# Substitutions in a minibinder against a DUF3263 domain-containing protein

The target was a DUF3263 domain-containing protein from Actinomycetes.

Target sequence: MTSIMTTELLDFEEQWPRWSGRKDEAIRARFGVPPARYFQLLEHAIDTREALEARPILVRRLLRQRAVGGRRNAS

Starting minibinder sequence: MDKKFEENKKIIEKLFIETLSQYDPEDLPNFLEAVDVALKKARKKMKEMGISEEDQDELQWPLVRLMNKMLDKFEKKEKKNQ

Predicted structure:
């Protein structure tokens, strides 16, 4: 639906790796969506083969961060 | 140690949920704005607590997953109505 490509999300995440108010502003300016939508799309994108093939180091780092943040709730 | 990480996580998740509870999830455009407000408050709180940048990167993911759980429910309702 939104025509934001996976590589566009990953390129943006590479440019803005830290979570900040300036990143939120840049998301609105770059993609025209609320930051919440960007993070939703990113969270889905890092599970795809396309993302892993395009940016394997970034994607593995993000998957690790996600796993650490969620780990203690599972058991 | 991960004990402090878990304590920080609970504080941040509680603030996020409390902020969102003031908004009607059935009003999706307002809810997206509420999520953005809640994320901003959570980020500000993390900085005030002195949480490291590495931990902040990890802590954002529980918030994103909570958000996606809620959004997926409402997007499922929209597809059902199509």
């Amino acid at each position: 639906m939104t025509s934001i490509m996976t590589t566009e999300l990953l390129d943006f995440e590479e440019q803005w790796p830290r979570w900040s108010g300036r990143k939120d502003e840049a998301i609105r300016a770059r993609f025209g969506v609320p930051p919440a939508r960007y993070f939703q799309l990113l969270e889905h994108a890092i599970d795809t083969r396309e993302a892993l093939e395009a940016r394997p180091i970034l994607v593995r780092r993000l998957l690790r961060q996600r796993a650490v943040g969620g780990r203690r709730n599972a058991s | 140690m991960d004990k402090k990480f878990e304590e920080n996580k609970k504080i941040i998740e509680k603030l996020f949920i409390e902020t969102l509870s003031q908004y009607d999830p059935e009003d999706l455009p307002n809810f997206l704005e509420a999520v953005d407000v809640a994320l901003k408050k959570a980020r500000k709180k993390m900085k005030e607590m002195g949480i490291s940048e590495e931990d902040q990167d990890e802590l954002q993911w529980p918030l994103v997953r909570l958000m996606n759980k809620m959004l997926d429910k409402f997007e499922k309702k929209e597809k059902k109505n199509q």

All structures and outcomes below were computed, and none was confirmed by experiment.

1. The substitution L32E, in helix 2 of the binder, was predicted to be neutral. Leucine had rested against target P34, whereas glutamate only grazed target P34, A36 and R37, which suggests that this small hydrophobic contact contributed little. The starting design remained the parent sequence, which was replaced only when a variant was superior by the score.

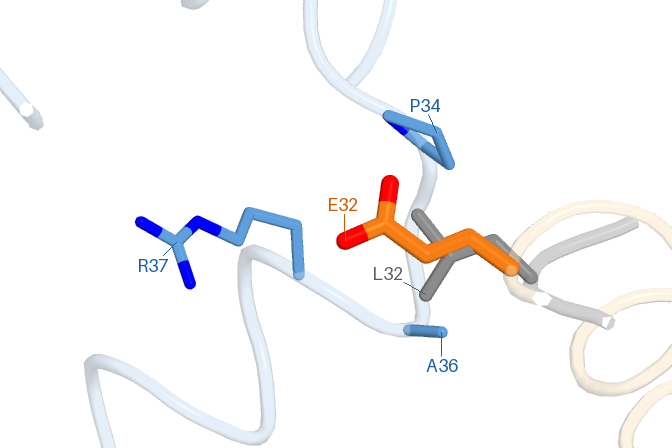
Binder L32E beside target P34, A36 and R37, with the old side chain in gray, the new one in orange and target residues in blue. These views use one predicted model apiece and draw its polar contacts as dashes; the text counts only contacts that most of the models share.

2. Together, R43N in helix 2 and L71N in helix 3 were predicted to diminish binding. Binder R43 had lain against target W19 and S20 and formed a salt bridge with target D24; the shorter, uncharged asparagine kept only the W19 contact. Binder position 71 brushed target Q40 both before and after. The visible losses centred on position 43, but the two effects could not be separated.

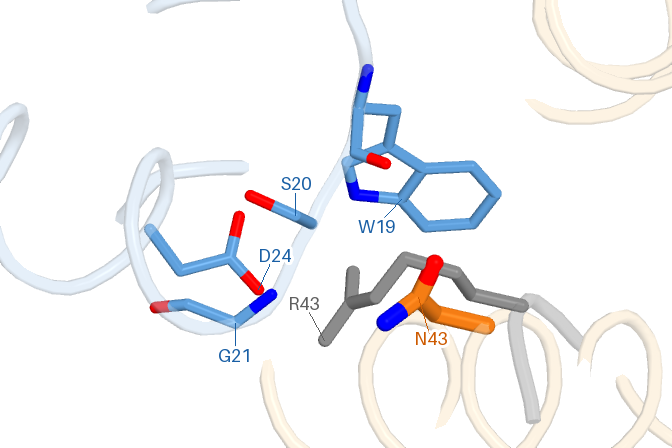
Binder R43N with target W19, S20, G21 and D24.

3. A variant carrying E13P in helix 1 and L39V in helix 2 was expected to be a far weaker binder. Binder E13 had made no persistent target contact, while binder L39 had touched target W19. The variant could not be placed reliably on the target. Proline may have disrupted helix 1, and the shorter, β-branched valine may have fitted poorly, but neither was tested alone.

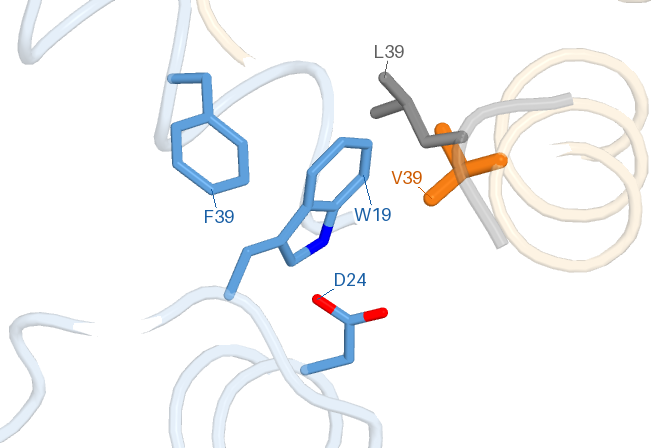
Binder L39V with target W19, D24 and F39.

4. Predicted affinity was essentially unchanged by D36N in helix 2. Aspartate had formed a salt bridge with target R28, contacted target P35 and A36, and hydrogen-bonded to the A36 backbone. Asparagine preserved only the hydrogen bond, so the negative charge appeared dispensable.

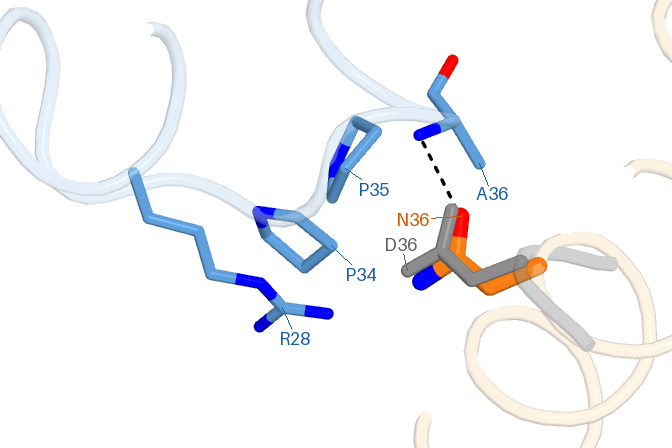
Binder D36N near target R28, P34, P35 and A36.

5. Combining R43K with D72I in helix 3 was predicted to be deleterious. Lysine stayed against target W19 and hydrogen-bonded to its backbone but, despite its positive charge, lost the salt bridge to target D24. Isoleucine gave up the marginal contacts of binder D72 with target Q40 and H44. Either substitution could have been responsible.

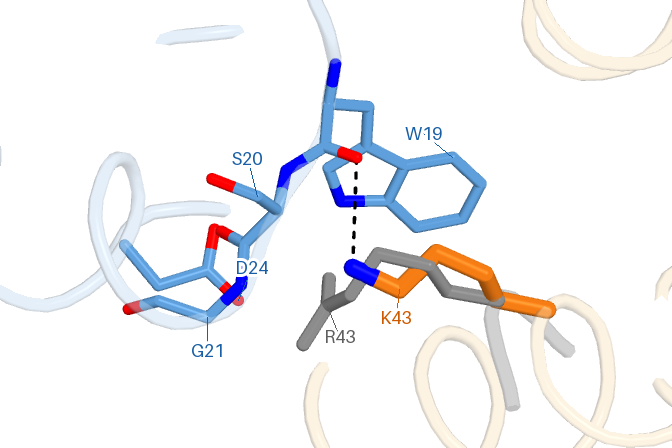
Binder R43K alongside target W19, S20 and D24.

6. The pairing of D2S, in a binder loop, with R43V was predicted to be neutral. Position 2 had no lasting target contact in either form. Valine retained the contact with target W19 while losing those with target S20 and D24. The salt bridge therefore seemed inessential, and its loss alone could not explain variants 2 and 5; a nonpolar replacement may have suited the tryptophan better, or their second substitutions may have carried the cost.

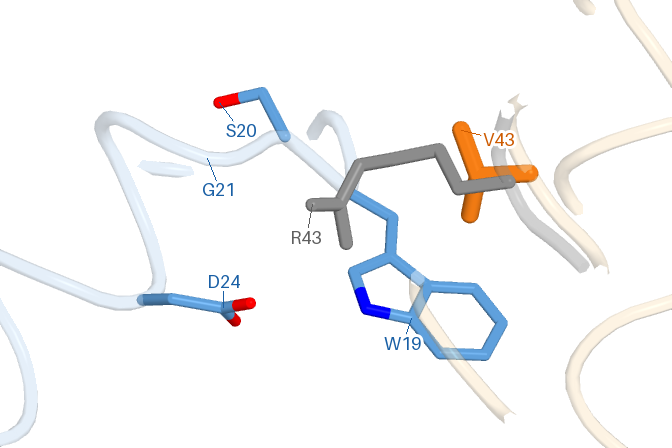
Binder R43V alongside target W19, S20 and D24.

7. With D57F in helix 3, predicted affinity was lower. Aspartate had only skimmed target P17, R18, W19 and Q65, and phenylalanine settled more closely against P17 and Q65. However, binder F5 and K9 lost their contacts with target G69, as did binder E58 with target Q65. The bulky ring may have gained local packing at the expense of the fit elsewhere.

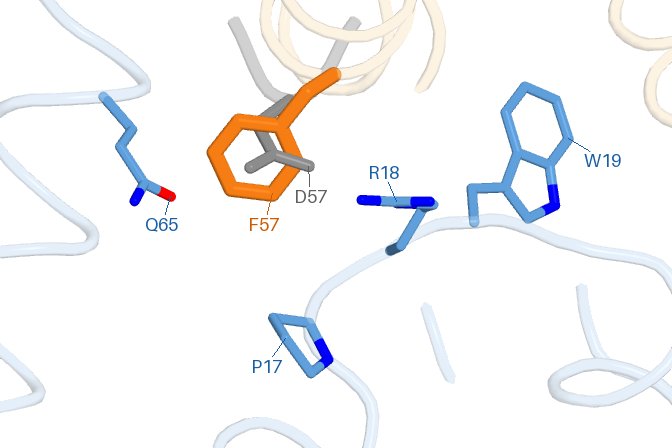
Binder D57F among target P17, R18, W19 and Q65.

8. Q60M, in helix 3, was on a par with the parent sequence by the score. Glutamine had contacted target W19, and methionine reached both W19 and target F39, while binder R65 lost its packing against target R66. Touching the second aromatic ring was apparently insufficient in itself.

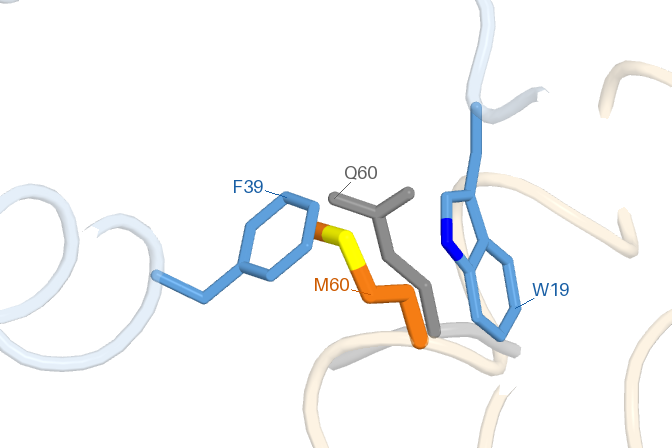
Binder Q60M with target W19 and F39.

9. The charge reversal K9E in helix 1 was predicted to leave binding much the same. Lysine had donated a hydrogen bond to the backbone of target G69, which glutamate scarcely reached. A new hydrogen bond from binder D57 to the backbone of target W19 may have compensated, or the original bond may have mattered little.

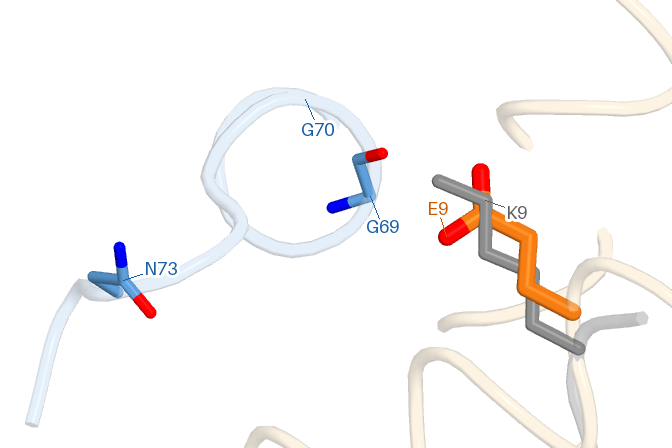
Binder K9E near target G69, G70 and N73.

10. E6D in helix 1 and L71A in helix 3 were jointly predicted to be neutral. Binder position 6 exchanged a faint contact with target R72 for one with target R71, and alanine grazed target Q40 as leucine had. Both positions seemed peripheral enough to accept shorter side chains.

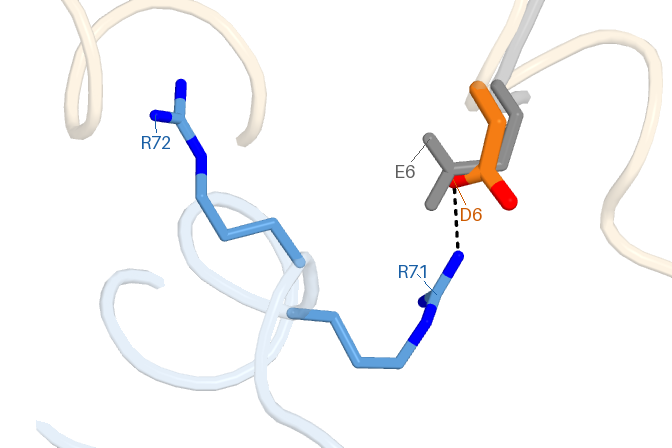
Binder E6D with target R71 and R72.

11. The helix 3 substitutions N68H and L71V gave a variant that was inferior by the score. Histidine kept the hydrogen bond to target E43 and the contact with target Q40, and added target H44; position 71 remained marginal. Elsewhere, binder R65 parted from target R66, and binder E75 lost its salt bridge to target R37. Similar losses had been tolerated in variant 1, so the contacts offered no clear explanation.

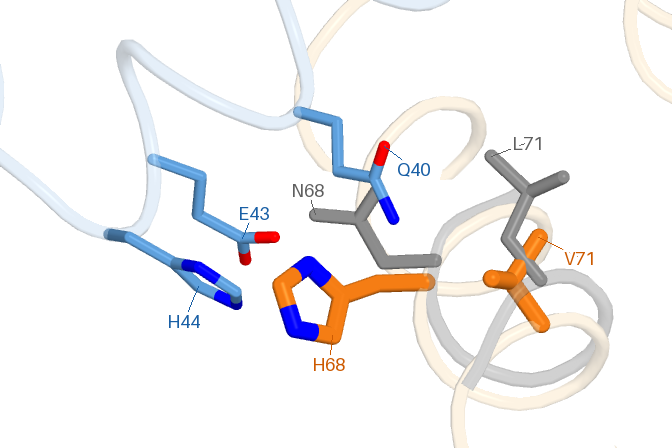
Binder N68H and L71V with target Q40, E43 and H44.

12. Q60L, in helix 3, was predicted to boost binding, and this variant became the parent sequence. Where glutamine had met only target W19, leucine lay against both W19 and target F39, and binder D57 gained a hydrogen bond to the target W19 backbone. Methionine had reached the same rings without benefit, and the D57 bond had also appeared in neutral variant 9. The advantage therefore probably lay in the shape of leucine, which is branched and has less flexibility to lose on burial.

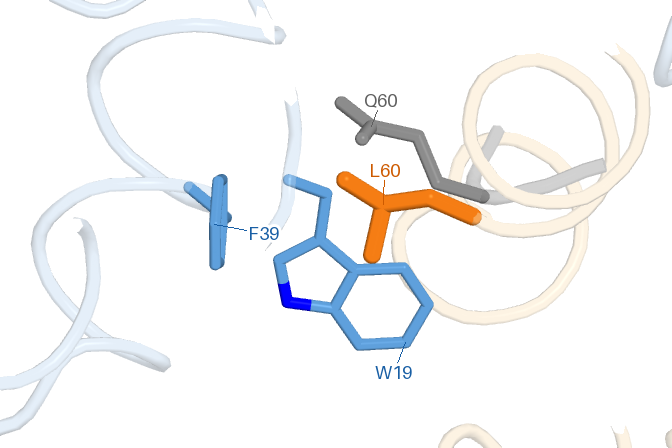
Binder Q60L with target W19 and F39.

13. Introducing F5M in helix 1 and E53R in helix 3 left predicted affinity about level with that of the new parent sequence. Methionine lost the contact with target G69, and arginine replaced a salt bridge to target R18 with a glancing approach. Neither interaction seemed essential, although gains elsewhere, including binder L39 against target F39, may have offset the losses.

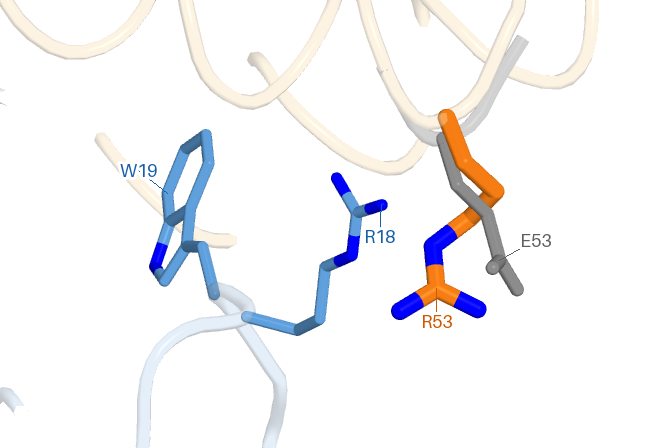
Binder E53R near target R18 and W19.

14. E53Q with N68M, both in helix 3, was predicted to be deleterious. Glutamine traded the salt bridge with target R18 for contact with target S20. Methionine touched target F39, Q40 and E43 but could not keep the hydrogen bond to E43. The binder also shifted, and helix 1 lost its contacts with target G69 and R72. Because variant 13 had tolerated losing the same salt bridge, N68M was the likelier cause, though it was not isolated.

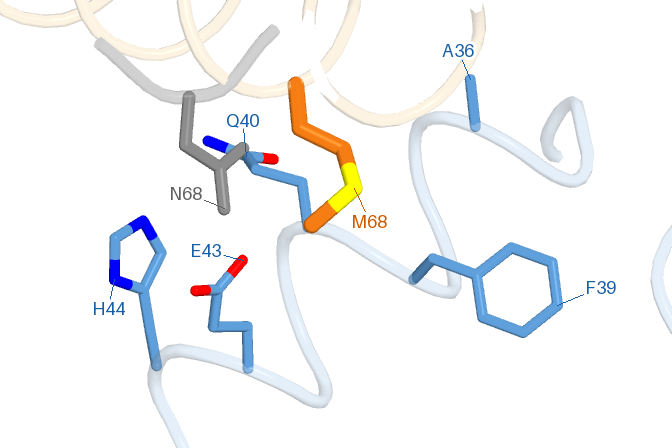
Binder N68M among target F39, Q40, E43 and H44.

15. On its own, E6D was predicted to be neutral. The shorter acidic side chain contacted target N73 in place of target R72. As in variant 10, this stretch of the target appeared to demand no precise fit from binder position 6.

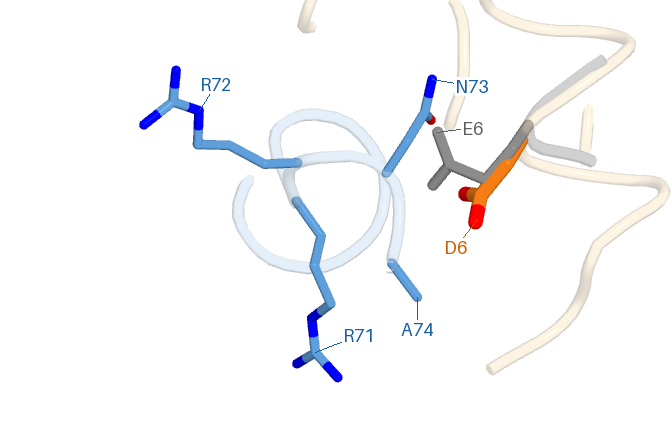
Binder E6D beside target R71, R72, N73 and A74.

16. Predicted affinity was far lower with W61E and V64A in helix 3. Binder W61 had nestled among target L42, E43, I46, L62, Q65 and R66, with a hydrogen bond to Q65, while binder V64 had covered target F39 and E43. No dependable binding orientation emerged for the variant. Placing a charge in a largely hydrophobic pocket while shrinking its neighbour probably dismantled the core of the interface, although the share of each substitution was unknown.

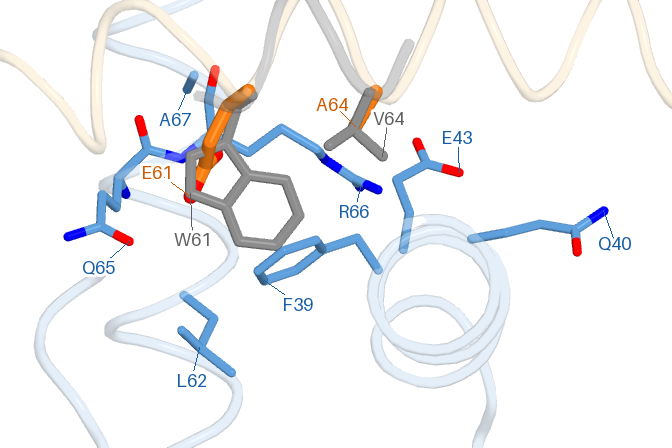
Binder W61E and V64A, laid onto the pose of the parent sequence, with target F39, E43, L62, Q65 and R66.

17. L32D in helix 2 with W61F in helix 3 was expected to yield a much weaker binder. Aspartate lost the slight contacts that binder L32 had made with target A36 and R37. Phenylalanine still met target E43, L62, Q65 and R66, but no longer reached target L42 or I46 and lacked the indole NH needed to bond to Q65. Since position 32 had tolerated an acid in variant 1, the smaller ring was the more plausible cause.

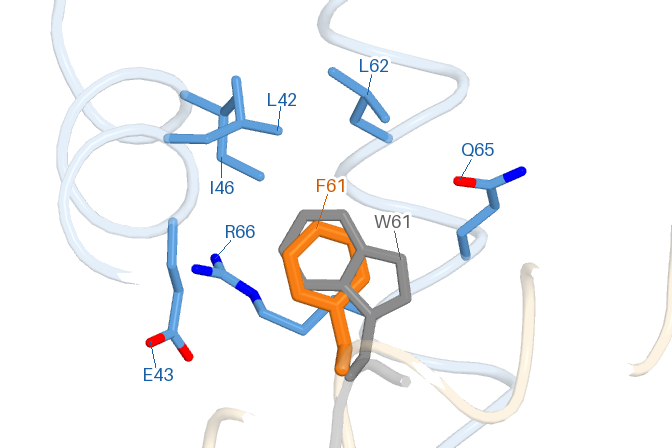
Binder W61F among target L42, E43, I46, L62, Q65 and R66.

18. E33F in helix 2 with E58K in helix 3 was predicted to be beneficial, and both were carried into the parent sequence. Phenylalanine gave up a salt bridge to target R28 and made no stable target contact, while lysine touched target V68 as glutamate had. Binder F5 gained contact with target V68, and binder E6 lost contact with target R72. These changes did not explain the gain, and neither substitution could be credited alone.

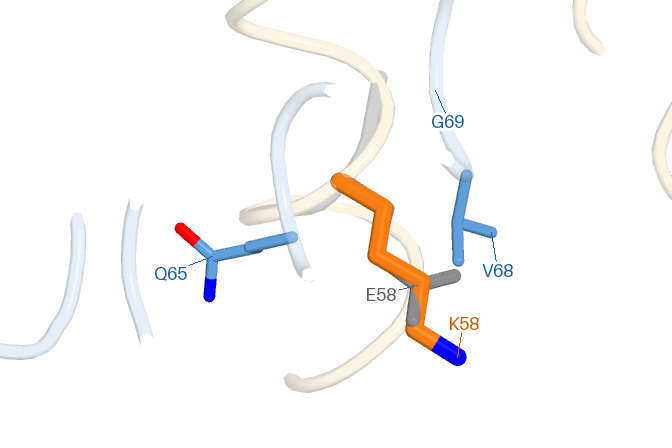
Binder E58K near target Q65, V68 and G69.

19. The helix 2 substitutions L39Y and M46V were predicted to diminish binding sharply. Binder L39 had contacted target W19 and A36; tyrosine hydrogen-bonded to target W19 and D24 and also pressed against target P35 and F39. Valine, like methionine, touched target W19. Meanwhile binder F5, K9 and V35 lost their respective contacts with target V68, G69 and A36. The larger tyrosine may have wedged the surfaces apart, although a contribution from M46V could not be excluded.

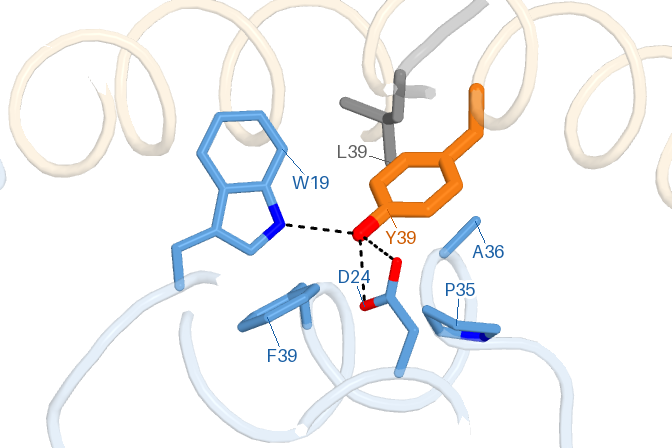
Binder L39Y among target W19, D24, P35, A36 and F39.

The best design overall was variant 18, which carried E33F, E58K and Q60L. It was far superior to the starting design by the score, and its interface was modelled with confidence.

Final sequence: MDKKFEENKKIIEKLFIETLSQYDPEDLPNFLFAVDVALKKARKKMKEMGISEEDQDKLLWPLVRLMNKMLDKFEKKEKKNQ

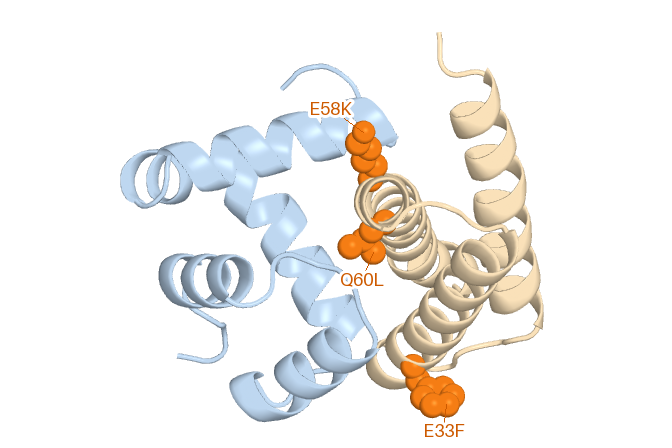
The whole final complex, with the target in pale blue, the binder in pale orange and the side chains that differ from the start as orange spheres.

For this target, the predictions favoured a hydrophobic core built on binder helix 3. Tryptophan at position 61 appeared to be its anchor, filling the pocket around target I46 and L62 and hydrogen-bonding to target Q65. Leucine at binder position 60, spanning target W19 and F39, gave the only gain traceable to one substitution. Paired substitutions suggested, less firmly, retaining binder V64 against target F39 and E43, a medium-sized aliphatic residue such as binder L39 against target W19, and the small polar binder N68 as a hydrogen-bond partner for target E43. Binder F33 and K58 were favoured as a pair, for reasons that remained unclear.

The rim was more permissive: salt bridges from binder positions 36, 43 and 53 were each lost in at least one variant without predicted cost, although arginine remained a safe choice at 43. The predictions argued against shrinking or charging the anchor, against bulky aromatic residues at binder position 57 and probably 39, and more tentatively against larger residues at 68 or proline within helix 1. Additional local contacts were a poor guide when the rest of the interface loosened around them.